The target is an HTH hxlR-type domain-containing protein from bacteria.

Target sequence: MRRYANSTSFKRSNCAVACTLDLIGDKWTLLIIRDMFFGKTRYKEFQDSEEGIPTNILTNRLRKLESAGLVAKSPYQKNPVRYEYRLTEAGRSLGPILKSIINWAGEYIPGVRRPKASQTRTTG

Starting minibinder sequence: QLDVSKLNEIERIQFSELEADRRPLSKKLGAEKVERVISIAIAAAGEDDDEEALAAVLEIAADDDDNGLFYIFLYNSVRRFYRRFRRRLQ

This is the structural model for those sequences.
């Protein structure tokens, strides 16, 4: 079975917002990226996140992120070989976007809980 | 502090990647803050509960409107490396 990253010649448009949404605009992709910023590296850790990402979706999204160059998979142990996922430099460049989402949601969506920093930022 | 002669092949690659990430981050974020975060992460590597250390890093991150998540990423990357290395040597 072969999956072609380049089998899609379809873009809805060359608009930057549209291109970005086509890459990371689903319900799950930015949550995986969030988890990587906060130190998760293993498939099971992403699977165990409180939002409950389905296994088939998690597998698909990690492959997509790797194919897009935003995530790399590499060994961190031999005997047995164990792998971890990590943000590439390109993946880390999404940090300001994610931060803006967190800030906007915290201001405009009722009941939103900010990350631990937002809860302690006012001198705890 | 780190004895590089004790790193295995994978750890040498990982350490080299951490060092390669540090320079651009120091230029982007300021060398003083980056070194503080690294120091906090190394100290926290010896503890299972890093709540206090993470809180300190989050305060540093809160001072930076756009780049806060880079500090958190750096903290977790450095702490994870040192925890794994120290556990392997036990």
């Amino acid at each position: 079975m072969r999956r072609y990253a380049n089998s899609t010649s379809f873009k809805r448009s060359n608009c930057a917002v549209a291109c970005t949404l086509d890459l990371i605009g689903d319900k799950w992709t930015l949550l995986i990226i969030r988890d990587m910023f906060f130190g998760k590296t293993r498939y099971k850790e992403f699977q165990d996140s409180e939002e409950g990402i389905p296994t088939n979706i998690l597998t698909n999204r990690l492959r997509k992120l790797e194919s897009a160059g935003l995530v790399a998979k590499s060994p961190y142990q031999k005997n047995p070989v164990r792998y971890e996922y990590r943000l590439t430099e390109a993946g880390r460049s999404l940090g300001p976007i994610l931060k803006s989402i967190i800030n906007w949601a915290g201001e405009y969506i009722p009941g939103v809980r900010r990350p631990k920093a937002s809860q302690t930022r006012t001198t705890g | 502090q780190l004895d590089v002669s004790k790193l295995n092949e994978i750890e040498r690659i990982q350490f080299s990647e951490l060092e390669a990430d540090r320079r651009p981050l120091s230029k982007k974020l300021g060398a003083e803050k980056v070194e503080r975060v690294i120091s906090i992460a190394i100290a926290a590597a010896g503890e299972d509960d890093d709540e206090e250390a993470l809180a300190a890093v989050l305060e540093i991150a809160a001072d930076d409107d756009d780049n806060g998540l880079f500090y958190i990423f750096l903290y977790n990357s450095v702490r994870r490396f040192y925890r794994r290395f120290r556990r392997r040597l036990q």

All structures and binding outcomes here are computed rather than measured.

## Round 1: L69D

Introduced into the binder, L69D gives a far lower predicted affinity than the start. L69, on binder helix 4, nestles among target residues F37, F38, G95, L98 and K99. The aspartate variant has no reliable bound structure, probably because burying a charge in this greasy patch is costly. The start remains the working design.

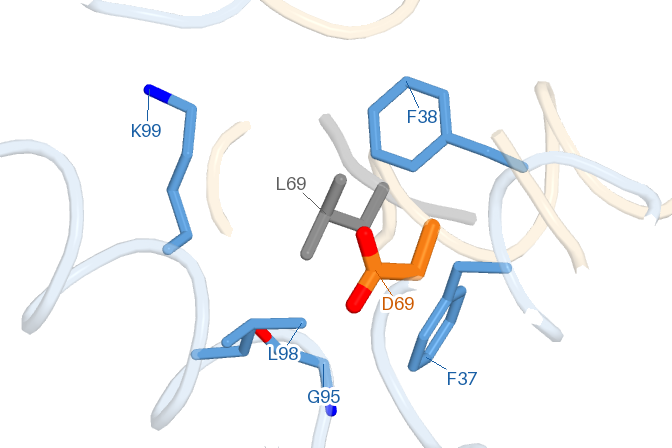
L69D overlaid on the earlier pose, with the old side chain gray, the new one orange, and target F37, F38, G95, L98 and K99 blue. Only one of the repeated predictions is pictured each time, with dashes for its possible hydrogen bonds; the discussion ignores those that don't recur across predictions.

## Round 2: Q14N

With Q14N in place, modelled binding is far worse than for the working design. Q14, on binder helix 1, only grazes target P75, Y76 and E84, yet shortening it by one carbon leaves the binder's placement uncertain. Such light contacts don't explain so large a loss. Glutamine stays.

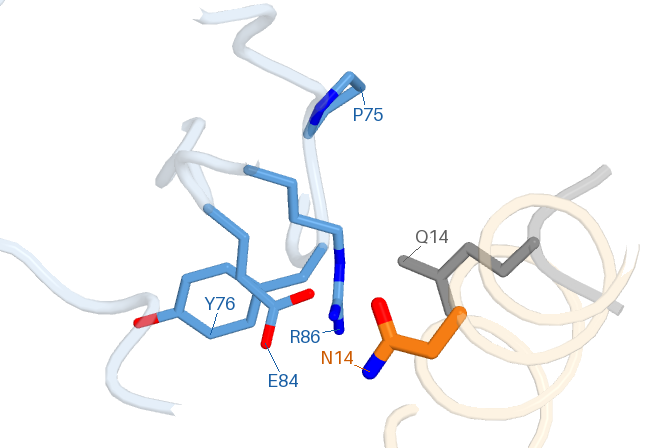
Q14N beside target P75, Y76, E84 and R86.

## Round 3: E17I

Predicted binding strength for E17I is far lower than for the working design. The swap removes a salt bridge from binder helix 1 to target R86, and no convincing complex emerges. The lost charge is one suspect, but a single swap can't separate that from isoleucine's shape. E17 is kept.

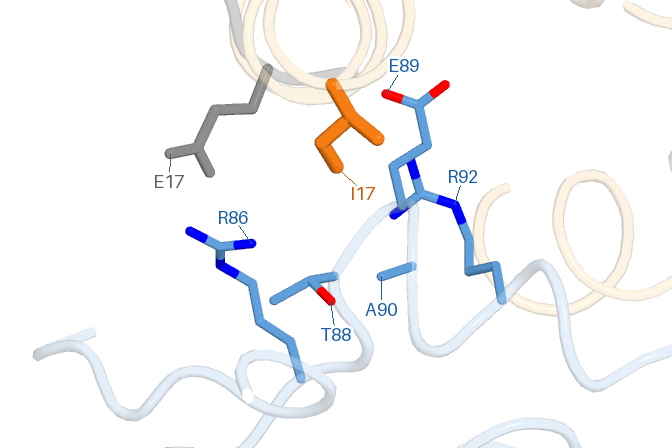
E17I overlaid on the earlier pose, near target R86, E89 and R92.

## Round 4: D21H

Introducing D21H lowers the binder's expected affinity. D21, further along helix 1, forms a salt bridge with target R92, while the histidine variant can't be placed reliably. A bulkier, mostly neutral ring is presumably a poorer partner for arginine, and the swap is dropped.

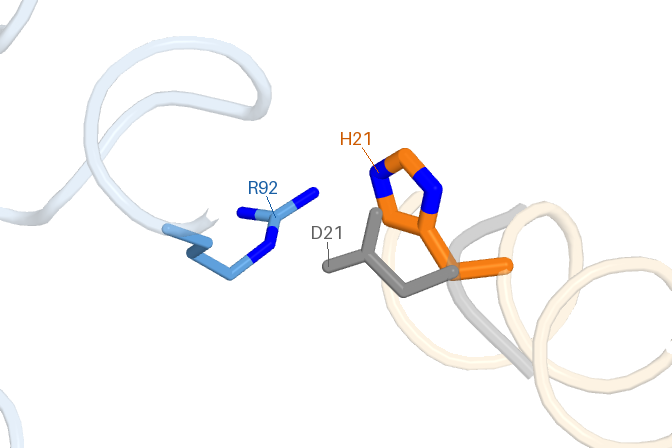
D21H overlaid on the earlier pose, beside target R92.

## Round 5: F73Y

For F73Y, the computed change in binding is an increase. F73, on binder helix 4, rests against target F37, L87 and R92. Tyrosine keeps these contacts, reaches target M36 and hydrogen bonds to the backbone of L87. The hydroxyl likely adds a polar anchor without disturbing the ring's fit. F73Y joins the working design.

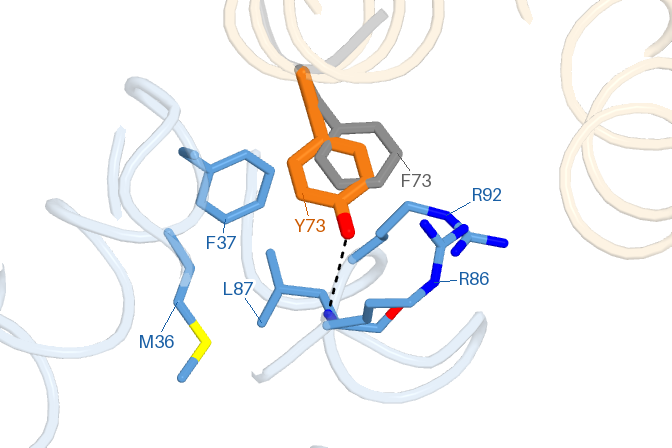
F73Y among target M36, F37, R86, L87 and R92.

## Round 6: L69T

The L69T variant is predicted to bind far more loosely than the working design. Leucine's fit against target F37, F38 and L98 gives way to an uncertain arrangement. Threonine is uncharged, so the trouble at this position seems to extend to lost hydrophobic bulk. L69 stays.

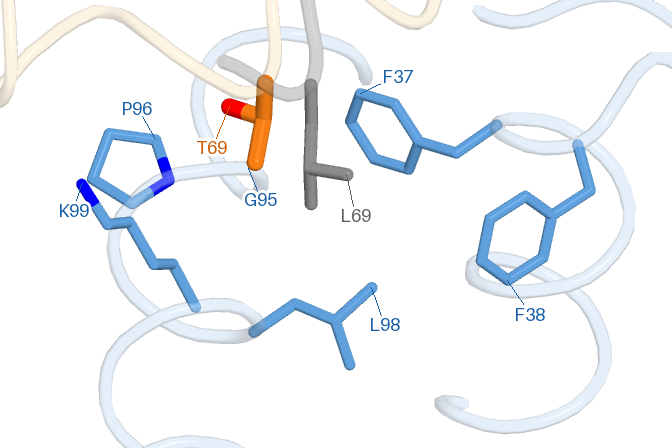
L69T facing target F37, F38, G95, L98 and K99.

## Round 7: E17V

E17V gives a binder whose predicted affinity is about unchanged. Valine trades the salt bridge with target R86 for packing against the same residue, and binder P24 picks up target E89. The charge therefore looks dispensable here. The contacts don't explain why isoleucine fares so differently, though that swap is made without Y73. The working design keeps E17.

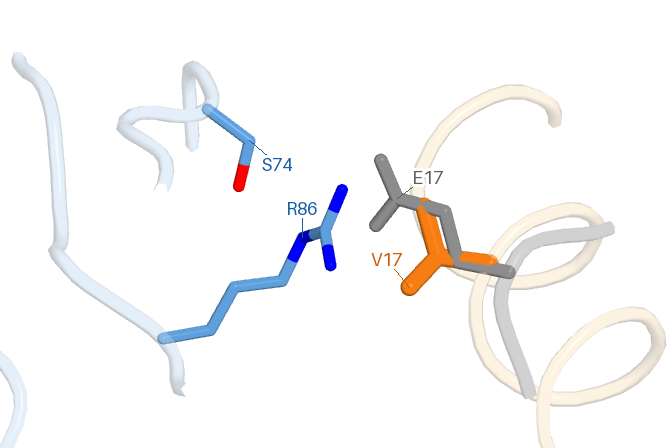
E17V next to target S74 and R86.

## Round 8: Y73V

With Y73V in place, the target is expected to be engaged far less well. No dependable pose is found, probably because valine is too short to span target M36, F37, L87 and R92 and has no hydroxyl for the L87 backbone. Tyrosine is retained.

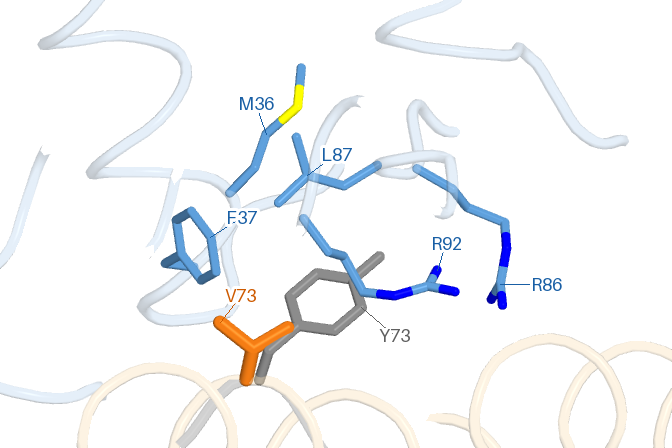
Y73V overlaid on the earlier pose, among target M36, F37, L87 and R92.

## Round 9: L69S

Modelled binding strength for L69S falls far below that of the working design, and the binder again lacks a well-defined placement. Small, polar serine would likely leave the patch around target F37, F38 and L98 unfilled, in line with aspartate and threonine. Leucine stays.

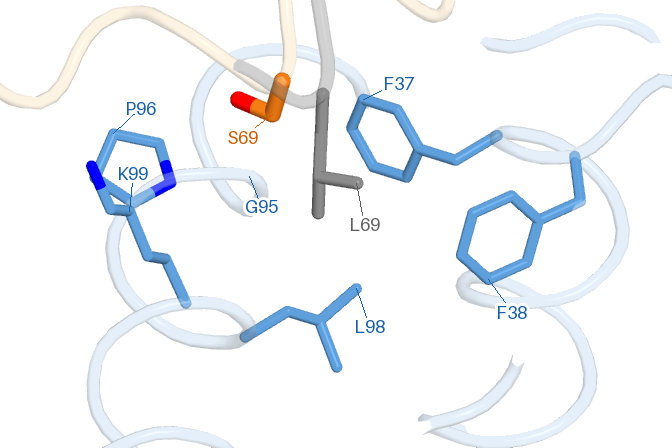
L69S facing target F37, F38, G95, L98 and K99.

## Round 10: E9W

Introducing E9W leaves the expected affinity about where it is. E9, on binder helix 1, forms a salt bridge with target K78, which tryptophan merely brushes. Binder Q14 gains a hydrogen bond to target E84, which may offset the loss, or the bridge may simply matter little. The swap isn't carried forward.

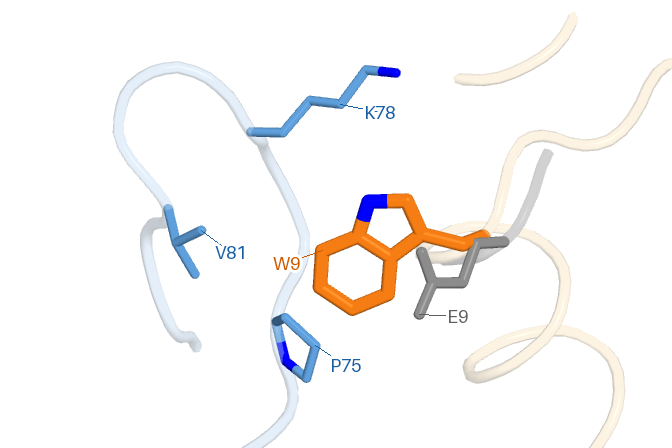
E9W near target P75, K78 and V81.

## Round 11: F70Q

The predicted effect of F70Q is stronger binding. F70, on binder helix 4, lies against target R92 and P96, whereas glutamine only skims those two and F37. Elsewhere, binder Q14 gains a hydrogen bond to target E84. Lighter contact doesn't readily explain a gain, though a flexible polar side chain may suit the space beside the arginine better. F70Q enters the working design alongside F73Y.

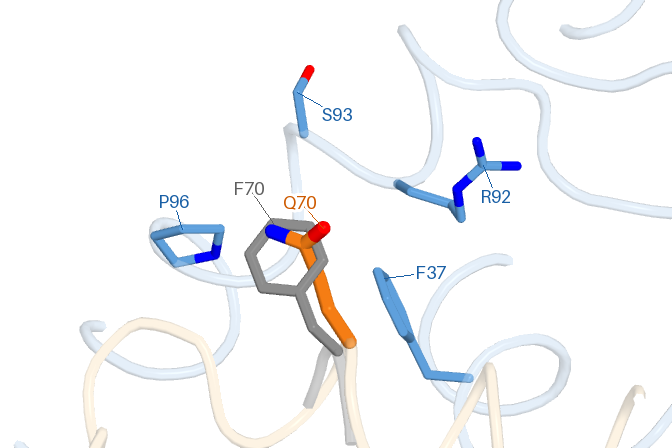
F70Q beside target F37, R92, S93 and P96.

## Round 12: Y73F

Y73F comes out as a far looser binder in the prediction. Phenylalanine still meets target F37, L87 and R92, but loses M36 and the hydrogen bond to the L87 backbone. Other contacts go too: binder Q14's bond to target E84, and the packing of binder E17 and L54 against target R86 and A117, respectively. Only a hydroxyl is removed, which suggests that it helps seat the whole binder. Y73 stays.

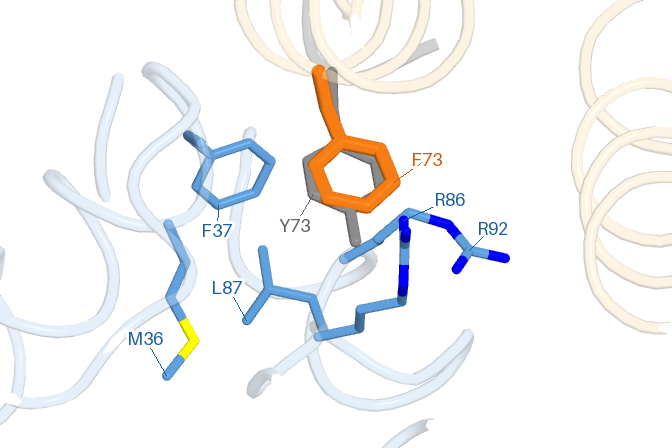
Y73F among target M36, F37, R86, L87 and R92.

## Round 13: G68V

Placed in the binder, G68V improves the computed affinity. G68, on helix 4, has no lasting contact with the target, while valine leans on target K99, plausibly along the lysine's hydrocarbon stem. Replacing a flexible glycine may also steady the helix. Binder L25 gains contact with target R92, although binder D65 loses a hydrogen bond to target N103. The working design now carries G68V/F70Q/F73Y.

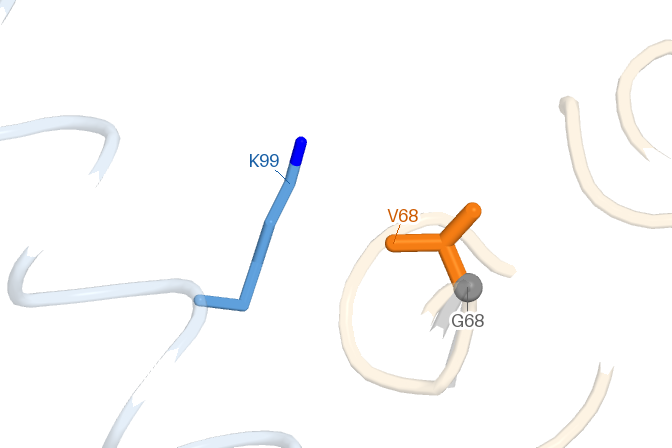
G68V next to target K99.

## Round 14: I10V

With I10V in place, the target is predicted to be engaged about as well as by the working design. Both side chains, on binder helix 1, sit against target P75, Y76, Q77 and K78, so isoleucine's extra carbon appears unnecessary. Binder Q14 and R84 also pick up target Y76, and binder L54 reaches target S118, with no net benefit. I10 is kept.

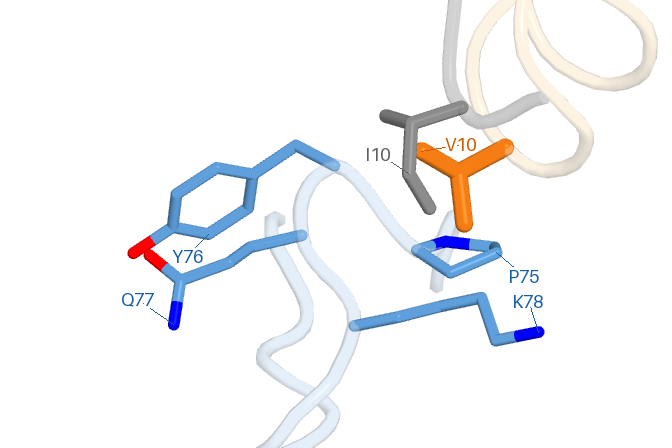
I10V against target P75, Y76, Q77 and K78.

## Round 15: E17H

Computed binding strength for E17H seems level with the working design. Here E17 hydrogen bonds to target S74 and has both packing and a salt bridge with target R86. Histidine lies against R86 and hydrogen bonds to it, while binder Q14 loses its bond to the backbone of target P75. As with valine, other contacts with R86 can apparently stand in for the charge pair. E17 remains.

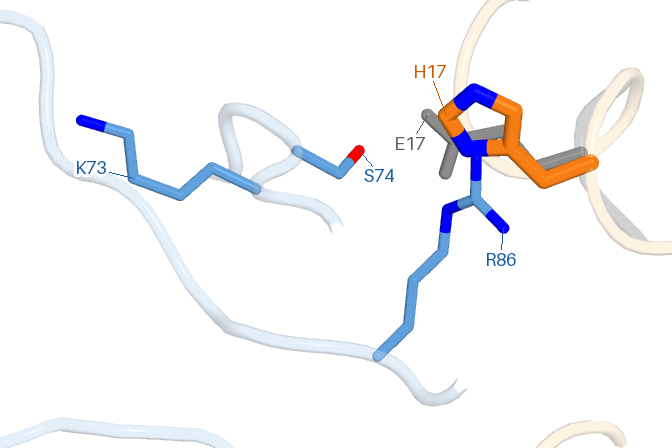
E17H near target K73, S74 and R86.

## Round 16: D65T

Introducing D65T roughly preserves the modelled affinity. D65, in a binder loop, forms a salt bridge with target K99, which threonine hardly reaches. That bridge seems to add little, perhaps because water competes for both charges. The working design is unchanged.

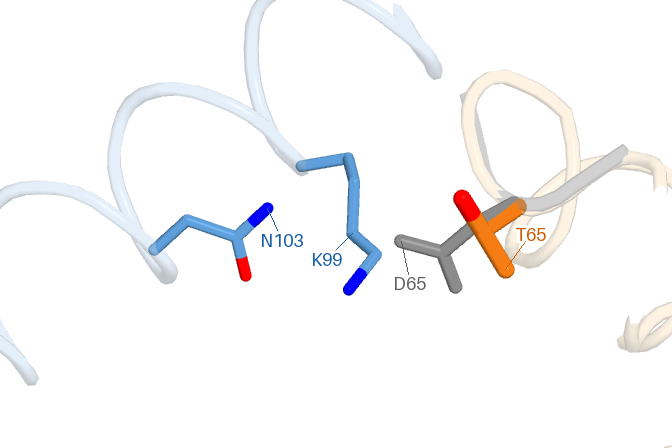
D65T near target K99 and N103.

## What the predictions favor

The best design overall is G68V/F70Q/F73Y, predicted to bind far better than the start and modelled with a confident interface.

Final sequence: QLDVSKLNEIERIQFSELEADRRPLSKKLGAEKVERVISIAIAAAGEDDDEEALAAVLEIAADDDDNVLQYIYLYNSVRRFYRRFRRRLQ

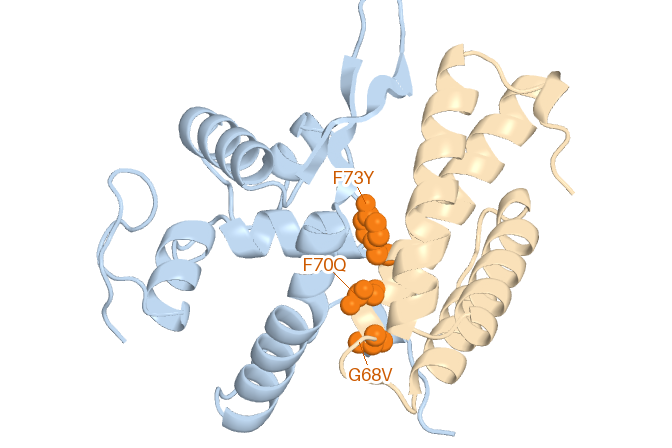
The final complex, with the target pale blue, the binder pale orange and the G68V/F70Q/F73Y side chains as orange spheres.

The predictions favor two anchors on binder helix 4. Position 69 wants a hydrophobic side chain like leucine against target F37, F38 and L98. Position 73 wants tyrosine, with its ring against target F37 and R92 and its hydroxyl bonded to the L87 backbone. Next to these, valine is preferred to glycine at 68, beside target K99, and glutamine to phenylalanine at 70, beside target R92.

On binder helix 1, the predictions favor keeping Q14 near target P75 and D21 paired with target R92. There is more latitude elsewhere in the binder: E9W, I10V and D65T are each about neutral, as are valine and histidine at 17.

The swaps to avoid, going by predicted binding, are small polar or charged residues at 69, loss of the hydroxyl or ring at 73, asparagine at 14, histidine at 21 and, at least in the starting design, isoleucine at 17.